# Nanobody variants against tRNA-specific adenosine deaminase

Target, tRNA-specific adenosine deaminase: MRNAGRREAGSGKRPRPGSPADEAGIAAALEEARKAASIGEVPVGAVVFRDGVVVVRAHNESVTRRDPTAHAELLALQQALSLLRTDRLNDCTLYVTLEPCAQCAGAIVLAKVGRVVFGAYDPKAGMGGSVGDVLRHPQLNHRPEVVAGMREEECGDLLAEFFRARR

Starting nanobody (numbered sequentially along the chain): EVQLLESGGGEVQPGGSLRLSCAASGFTVGRGSMHWYRQAPGKQREWVSTIYSSGSTKYAESVKGRFTISRDNAKNTLYLQMSSLRAEDTAVYYCARRYWLLGLPYVWGQGTLVTVKP

Predicted starting complex, target first:
């Protein structure tokens, strides 16, 4: 872990990986994932925090909206940009229960999200290191801080139950 | 195809040491939690140790201070270094990985037998 260098204003306020703030954020994302499960959606939840406070909450709505792009992350980012009246989320942390796919990783980079914390790895579609790494691609002009595997077992349990029920 | 293959088991005297290995294929060892479990004859499988994707580790109280879990990402291999072995450590040792795409909580290896002679 580094506290190195002079930091931009947002970097000095960033939660430490695994801190109580990160625990609260991933717990909130898990609550959203459970809501998705209760209505037959893939159980992925996402929340955006700023300065330790929840800005927005979302969960997967791809079945509800009949829209395969309606992922928890995308919905949370769109809502946060609108609510904060900004085109940059560099002072925000996105908490999501599943490793972002290519679409959502791209959205995270475009929105200049400061930090991403994700739970379970997605070996099929994850772009935080599993299939590829759009989140930290060296040729893109923005790279969020990434904390991977936060409460990964609990996040995975929800997904495992969802897929077990659909076998 | 996701597979886990344990090795390194054998017979050892009390106080002895063994190093177990678990070769993984079909996924990257460092991208997710990896676990060791064991099952003594007539008992339920019990958790031994976990290494998280972050590199942090946890141990069952019965093995803390005697066992060390580690991994080598270049070889895609998980290890359990066991020392100060006791008769109660006799068991089949399994490595395990959560793999939620299969709808199962864990993918398991075949196991490797550790026998600590009285």
């Amino acid at each position: 872990m580094r506290n190195a260098g002079r930091r931009e204003a947002g970097s000095g306020k960033r939660p430490r990986p695994g801190s109580p703030a990160d625990e609260a954020g991933i717990a909130a994302a898990l609550e959203e994932a459970r809501k998705a499960a209760s209505i037959g959606e893939v159980p992925v939840g996402a929340v955006v925090f700023r300065d330790g406070v929840v800005v927005v909450r979302a969960h997967n709505e791809s079945v509800t909206r009949r829209d395969p792009t309606a992922h928890a992350e995308l919905l949370a980012l769109q809502q946060a940009l609108s609510l904060l009246r900004t085109d940059r989320l560099n002072d925000c942390t996105l908490y999501v229960t599943l490793e972002p796919c290519a679409q959502c990783a791209g959205a995270i980079v475009l929105a200049k999200v400061g930090r991403v914390v994700f739970g379970a790895y997605d070996p099929k579609a994850g772009m935080g290191g599993s299939v590829g790494d759009v989140l930290r691609h060296p040729q893109l002009n923005h790279r969020p801080e990434v904390v991977a595997g936060m409460r990964e077992e609990e996040c995975g349990d929800l997904l495992a139950e969802f897929f077990r029920a659909r076998r | 195809e996701v597979q886990l293959l344990e090795s390194g088991g054998g017979e050892v005297q009390p106080g002895g040491s063994l190093r177990l290995s678990c070769a993984a294929s079909g996924f990257t060892v460092g991208r997710g939690s990896m676990h060791w479990y064991r099952q003594a004859p007539g008992k339920q499988r019990e958790w031994v140790s976990t290494i998280y994707s972050s590199g942090s580790t946890k141990y069952a109280e019965s093995v803390k201070g005697r066992f060390t879990i580690s991994r080598d990402n270049a070889k895609n291999t998980l290890y359990l270094q066991m020392s100060s072995l006791r008769a109660e450590d006799t068991a089949v040792y399994y490595c395990a990985r959560r793999y939620w795409l299969l709808g199962l909580p864990y993918v398991w290896g075949q196991g490797t037998l550790v026998t600590v002679k009285p």

All structures and binding outcomes here were predicted by computation, not measured.

## 1. Gly103→Trp

One would expect the Gly103→Trp design to bind more weakly than the starting nanobody, which served as the baseline. In CDR3, Gly103 had grazed target Ala160, Phe163, Arg164 and Arg167. The variant could not be placed reliably, perhaps because this spot had too little room for an indole ring. Glycine stayed.

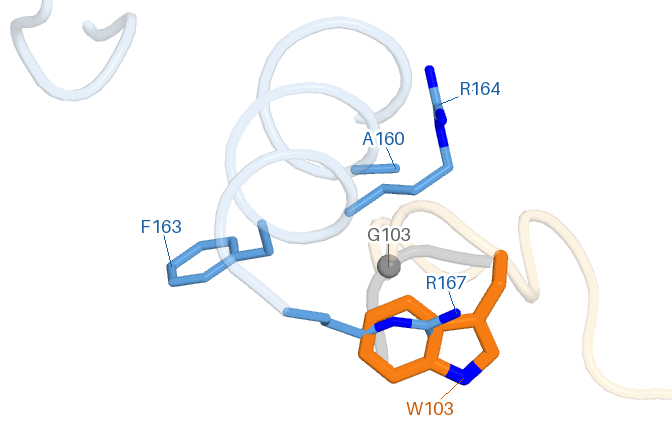
Gly103→Trp laid onto the earlier pose, with the old residue gray, the new one orange, and target Ala160, Phe163, Arg164 and Arg167 blue. Throughout, dashed lines are the polar contacts of just the one model drawn; a bond that most other predictions lack is treated as absent in the text.

## 2. Ser53→His

Entry — Ser53→His: a predicted regression from the baseline. Ser53, in CDR2, had rested against target Tyr121 and hydrogen-bonded to target Glu152 through both backbone and side chain. Histidine gave no dependable binding pose; its ring may have been too large to keep that close arrangement. Serine was retained.

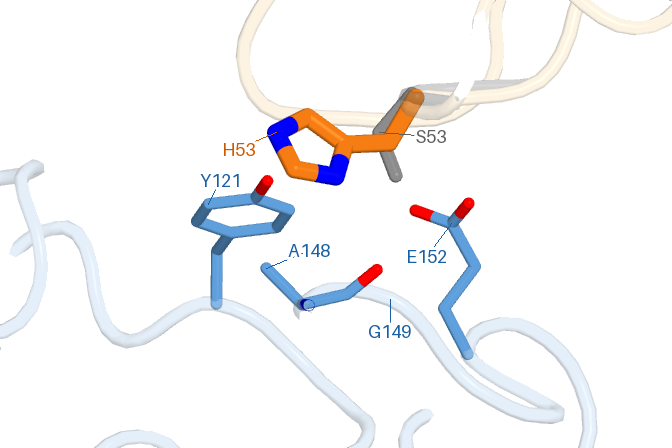
Ser53→His laid onto the earlier pose, near target Tyr121, Gly149 and Glu152.

## 3. Arg31→Met

Put simply, Arg31→Met was predicted to make the binder stick more tightly. In CDR1, arginine had lain against target Tyr121 and Gly129 and hydrogen-bonded to the latter's backbone. Methionine lost the bond but kept both contacts, suggesting that this patch suited an uncharged, hydrophobic side chain. This design became the baseline.

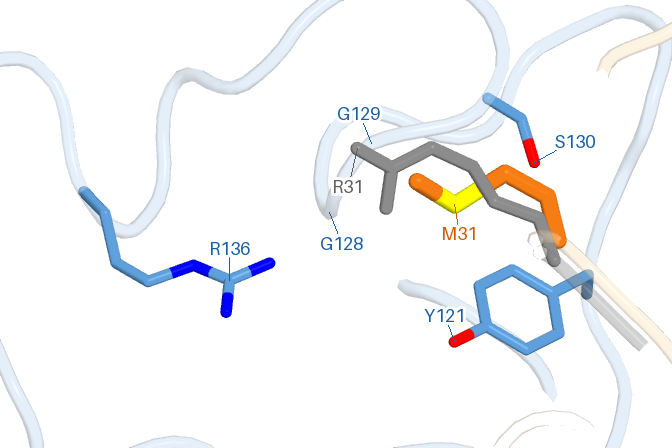
Arg31→Met beside target Tyr121, Gly129 and Arg136.

## 4. Trp100→Ile and Gly103→Ile

With Trp100→Ile and Gly103→Ile, one would expect far weaker binding than the baseline's. In CDR3, Trp100 had contacted target Leu98, Asp122, Pro123, Gly156, Leu159, Ala160 and Phe163 and hydrogen-bonded to the backbone of target Tyr121, while Gly103 had made only glancing contact. No reliable pose emerged. Loss of the ring, crowding at position 103, or both could have been responsible. Neither edit was kept.

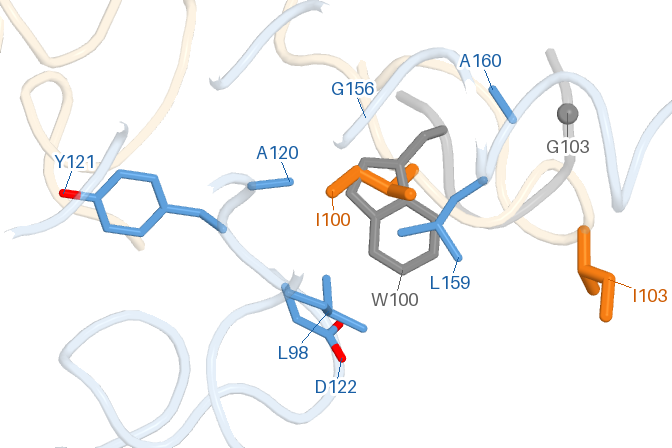
Trp100→Ile and Gly103→Ile with target Leu98, Tyr121, Leu159 and Ala160.

## 5. Ser33→Phe

Entry — Ser33→Phe: a large predicted regression from the baseline. This CDR1 serine had hydrogen-bonded to target Glu152 and Glu153, and its backbone had also bonded to Glu152. The variant's placement was uncertain, but a bulky ring with no hydroxyl was probably a poor partner for the nearby carboxylates. The baseline stood.

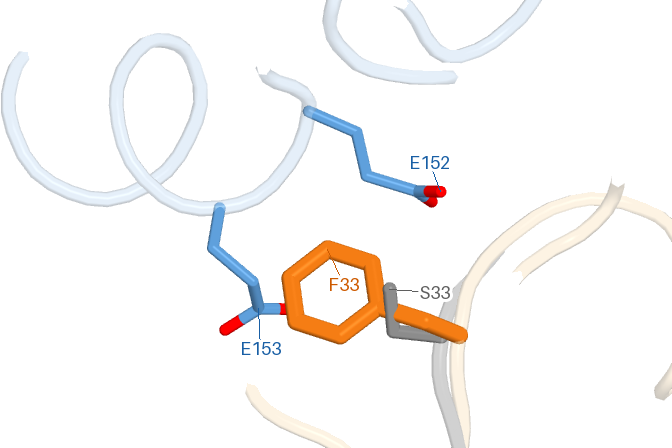
Ser33→Phe laid onto the earlier pose, beside target Glu152 and Glu153.

## 6. Leu101→Asp and Leu102→Asp

Put simply, Leu101→Asp with Leu102→Asp tightened predicted binding. In CDR3, Leu101 had leaned on target Lys124, whereas Asp101 formed a salt bridge with it. Position 102 only brushed target Phe163 and Arg167, before and after.

Elsewhere, binder Lys58 gained a salt bridge to target Glu153, which lost its hydrogen bonds to binder Ser33 and His35, and binder Arg97 met target Pro123. Charge pairing plausibly helped, though neither edit could be credited alone. Both entered the baseline.

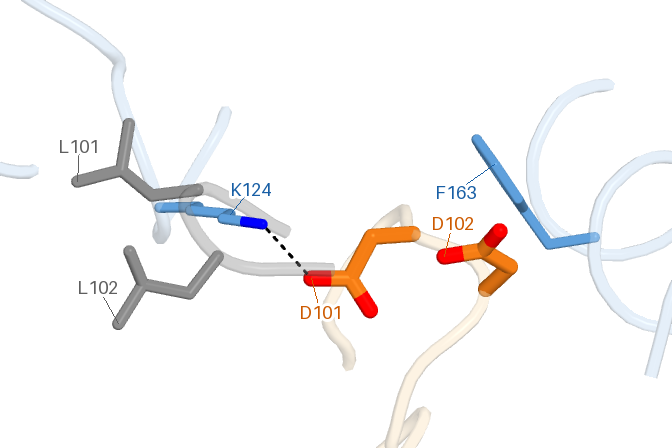
Leu101→Asp and Leu102→Asp near target Lys124 and Phe163, with the old binder laid onto the new pose.

## 7. Asp101→Ile

One would expect the Asp101→Ile design to bind more weakly than the baseline. Isoleucine gave up the salt bridge to target Lys124 and settled against target Asp122. Binder Asp102 paired with the lysine instead, apparently without making up the loss, and binder Tyr52 and Lys58 lost packing against target Glu152 and Glu153, respectively. Asp101 stayed.

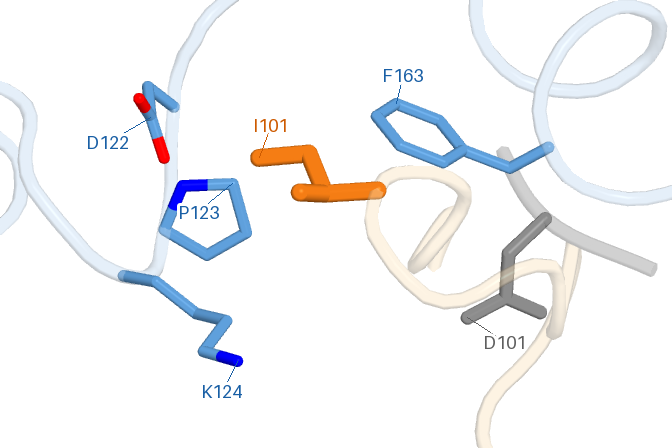
Asp101→Ile near target Asp122 and Lys124, with the old binder laid onto the new pose.

## 8. Trp100→Phe

Entry — Trp100→Phe: a predicted improvement on the baseline. Phenylalanine lost the hydrogen bond to the backbone of target Tyr121 but still covered Gly156, Leu159, Ala160 and Phe163 on the target helix. Binder Asp101 also added close contact with target Lys124. The smaller ring may have fitted this nonpolar surface while letting its neighbor seat better. Phe100 was carried forward.

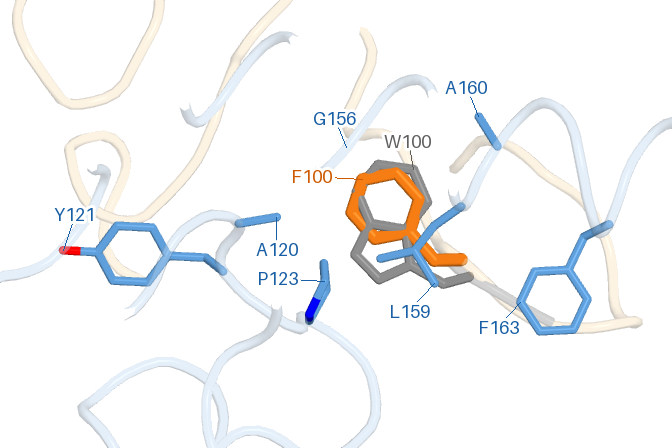
Trp100→Phe with target Tyr121, Gly156, Leu159, Ala160 and Phe163.

## 9. Asp101→Gln

Put simply, Asp101→Gln was predicted to make the binder stick far less tightly. Aspartate had supplied the salt bridge to target Lys124 and a backbone hydrogen bond to target Arg167. Glutamine made neither and lay against target Phe163, while binder Pro105 lost contact with Arg167. Polarity alone seemed no substitute for the charge, and the edit was dropped.

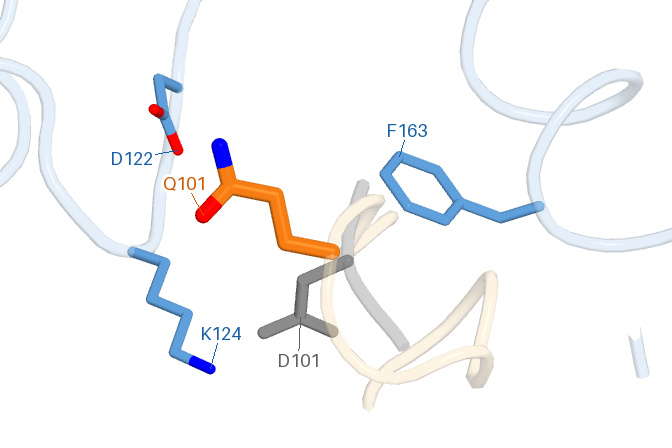
Asp101→Gln among target Asp122, Lys124 and Phe163.

## 10. Phe100→Tyr and Asp101→Ser

One would expect Phe100→Tyr with Asp101→Ser to bind far more weakly than the baseline. Tyrosine kept target Gly156 and Leu159 and reached Ala120, but left Ala160 and Phe163. Serine hydrogen-bonded to target Asp122, leaving binder Asp102 to pair with target Lys124. Binder Arg98 also came near the like-charged target Arg164. Either edit could have contributed, and neither was kept.

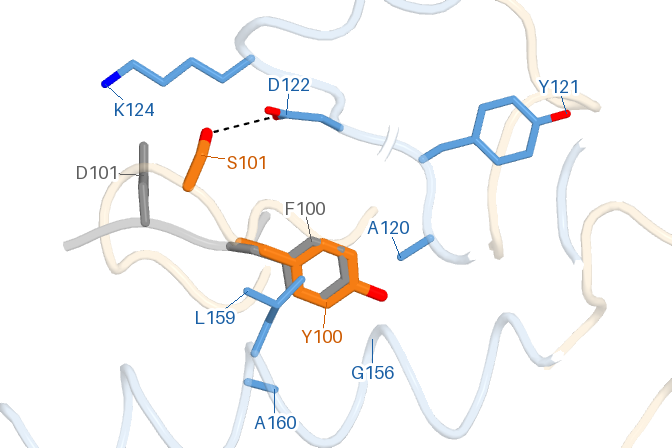
Phe100→Tyr and Asp101→Ser with target Ala120, Asp122, Lys124 and Leu159.

## 11. Asp101→Trp

Entry — Asp101→Trp: essentially no predicted change from the baseline. The salt bridge to target Lys124 and the backbone bond to target Arg167 disappeared, but tryptophan spread across target Leu98, Asp122, Lys124 and Phe163 and hydrogen-bonded to Asp122. That broad contact may have offset the lost charge pairing. The baseline kept Asp101.

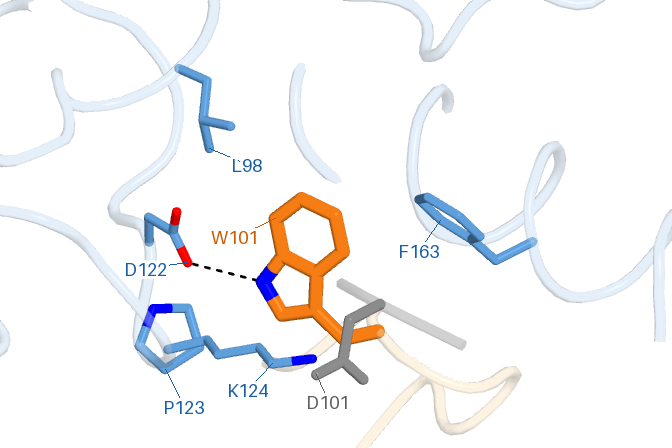
Asp101→Trp among target Leu98, Asp122, Lys124 and Phe163.

## 12. Asp101→Ser

Put simply, Asp101→Ser greatly loosened predicted binding. Serine only skimmed target Lys124 and Phe163, offering neither aspartate's salt bridge nor tryptophan's breadth, and target Arg167 lost its contacts with binder positions 101 and 105. Since serine alone was this costly, the loss in design 10 could not be pinned on tyrosine. The baseline was unchanged.

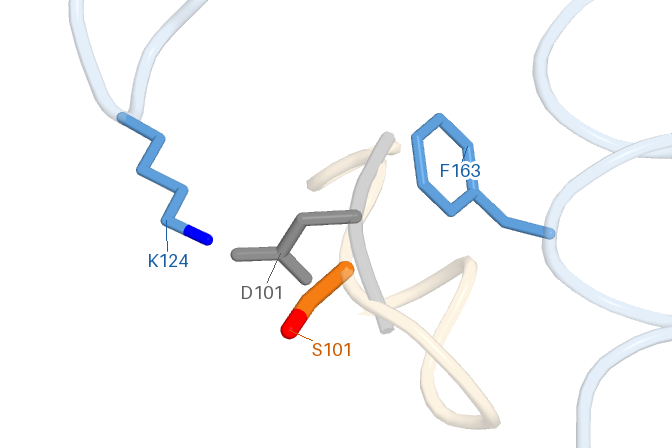
Asp101→Ser beside target Lys124 and Phe163.

## 13. Phe100→Asn

One would expect the Phe100→Asn design to bind far more weakly than the baseline. Asparagine hydrogen-bonded to the backbone of target Tyr121, as tryptophan had, but lost the ring's contacts along the target helix. The salt bridge from binder Lys58 to target Glu153 also went. Nonpolar coverage appeared to matter more here than the hydrogen bond. Phe100 remained.

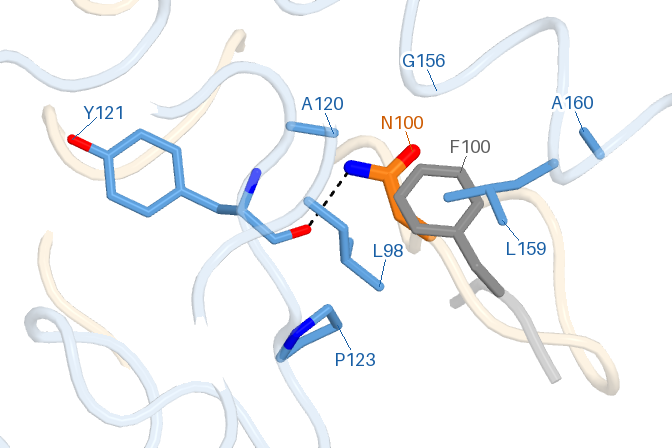
Phe100→Asn with target Tyr121, Gly156, Leu159 and Ala160.

## 14. Tyr99→Asn

Entry — Tyr99→Asn: a large predicted regression from the baseline. The CDR3 tyrosine had rested on target Pro123 and Lys124, which asparagine scarcely reached. A broad ring probably suited the proline and the hydrocarbon stretch of the lysine better than a short amide did. Tyrosine was retained.

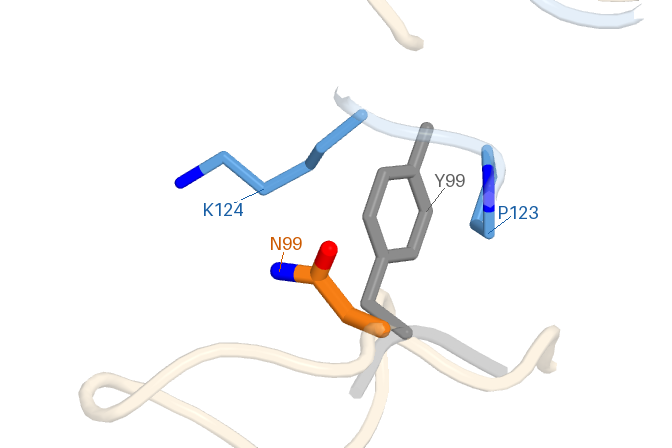
Tyr99→Asn beside target Pro123 and Lys124.

## 15. Met31→Leu

Put simply, Met31→Leu was predicted to leave the binder sticking about as before. Leucine met target Tyr121 and Gly129 just as methionine had, consistent with a patch that accepted either hydrophobic shape. Met31 stayed in the baseline.

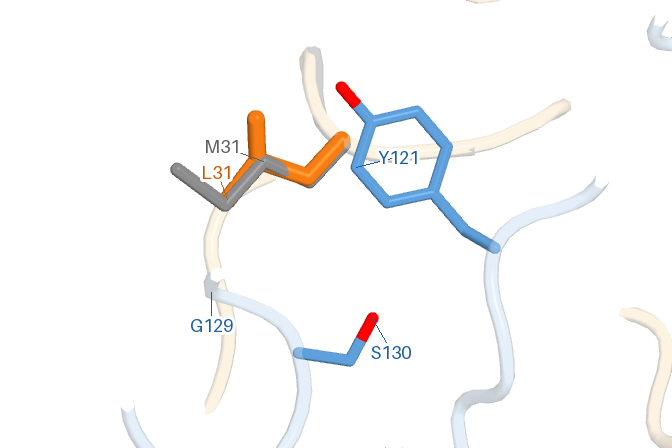
Met31→Leu near target Tyr121, Gly129 and Ser130.

## 16. Phe100→Trp and Asp101→Phe

With Phe100→Trp and Asp101→Phe, one would expect far weaker binding than the baseline's. Tryptophan added target Leu98, Asp122 and Pro123 but left Gly156. Binder Phe101 touched target Pro123 and Lys124, without the salt bridge or the backbone bond to target Arg167. Those lost bonds or crowding between adjacent rings may have mattered, but the edits' effects were not separated. Neither was kept.

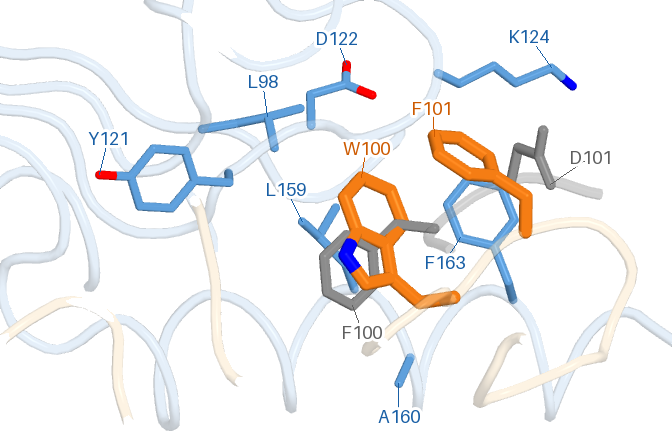
Phe100→Trp and Asp101→Phe with target Leu98, Asp122, Lys124 and Phe163.

## The best design

Design 8 ranked highest, with designs 11 and 15 about level, and its predicted binding was far better than the start's. It carried Arg31→Met, Trp100→Phe, Leu101→Asp and Leu102→Asp, and its interface was modelled with confidence.

Final sequence: EVQLLESGGGEVQPGGSLRLSCAASGFTVGMGSMHWYRQAPGKQREWVSTIYSSGSTKYAESVKGRFTISRDNAKNTLYLQMSSLRAEDTAVYYCARRYFDDGLPYVWGQGTLVTVKP

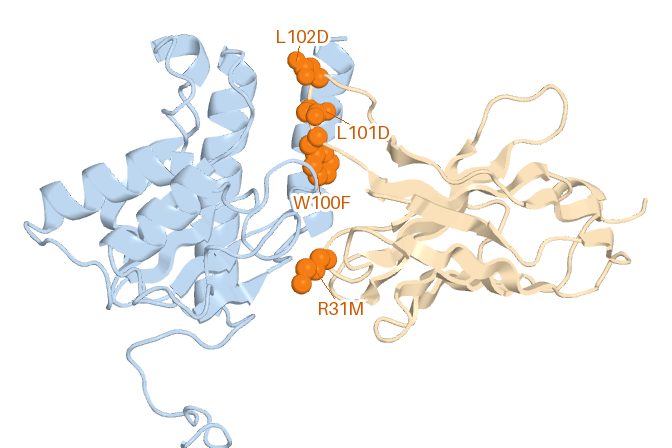
The final complex, with the target pale blue, the binder pale orange and the side chains that differ from the start as orange spheres.

## What this target wants from a binder

The predictions favored a CDR3 built around Tyr99, Phe100 and Asp101: a ring over target Pro123 and Lys124, a compact aromatic against the nonpolar face of the target helix, and a negative charge for Lys124. At position 101, only tryptophan matched aspartate. In CDR1, methionine or leucine was preferred to arginine at position 31.

Polar contacts completed the modelled interface. The binder's small Ser33 and Ser53 hydrogen-bonded to target Glu152, and its Gly103 backbone bonded to target Arg167. Binder Lys58 and Arg98, neither of which was varied, paired with target Glu153 and Asp157, respectively.

The predictions disfavored bulky rings at binder positions 33, 53 and 103, asparagine at 99 or 100, and isoleucine, glutamine or serine in place of Asp101.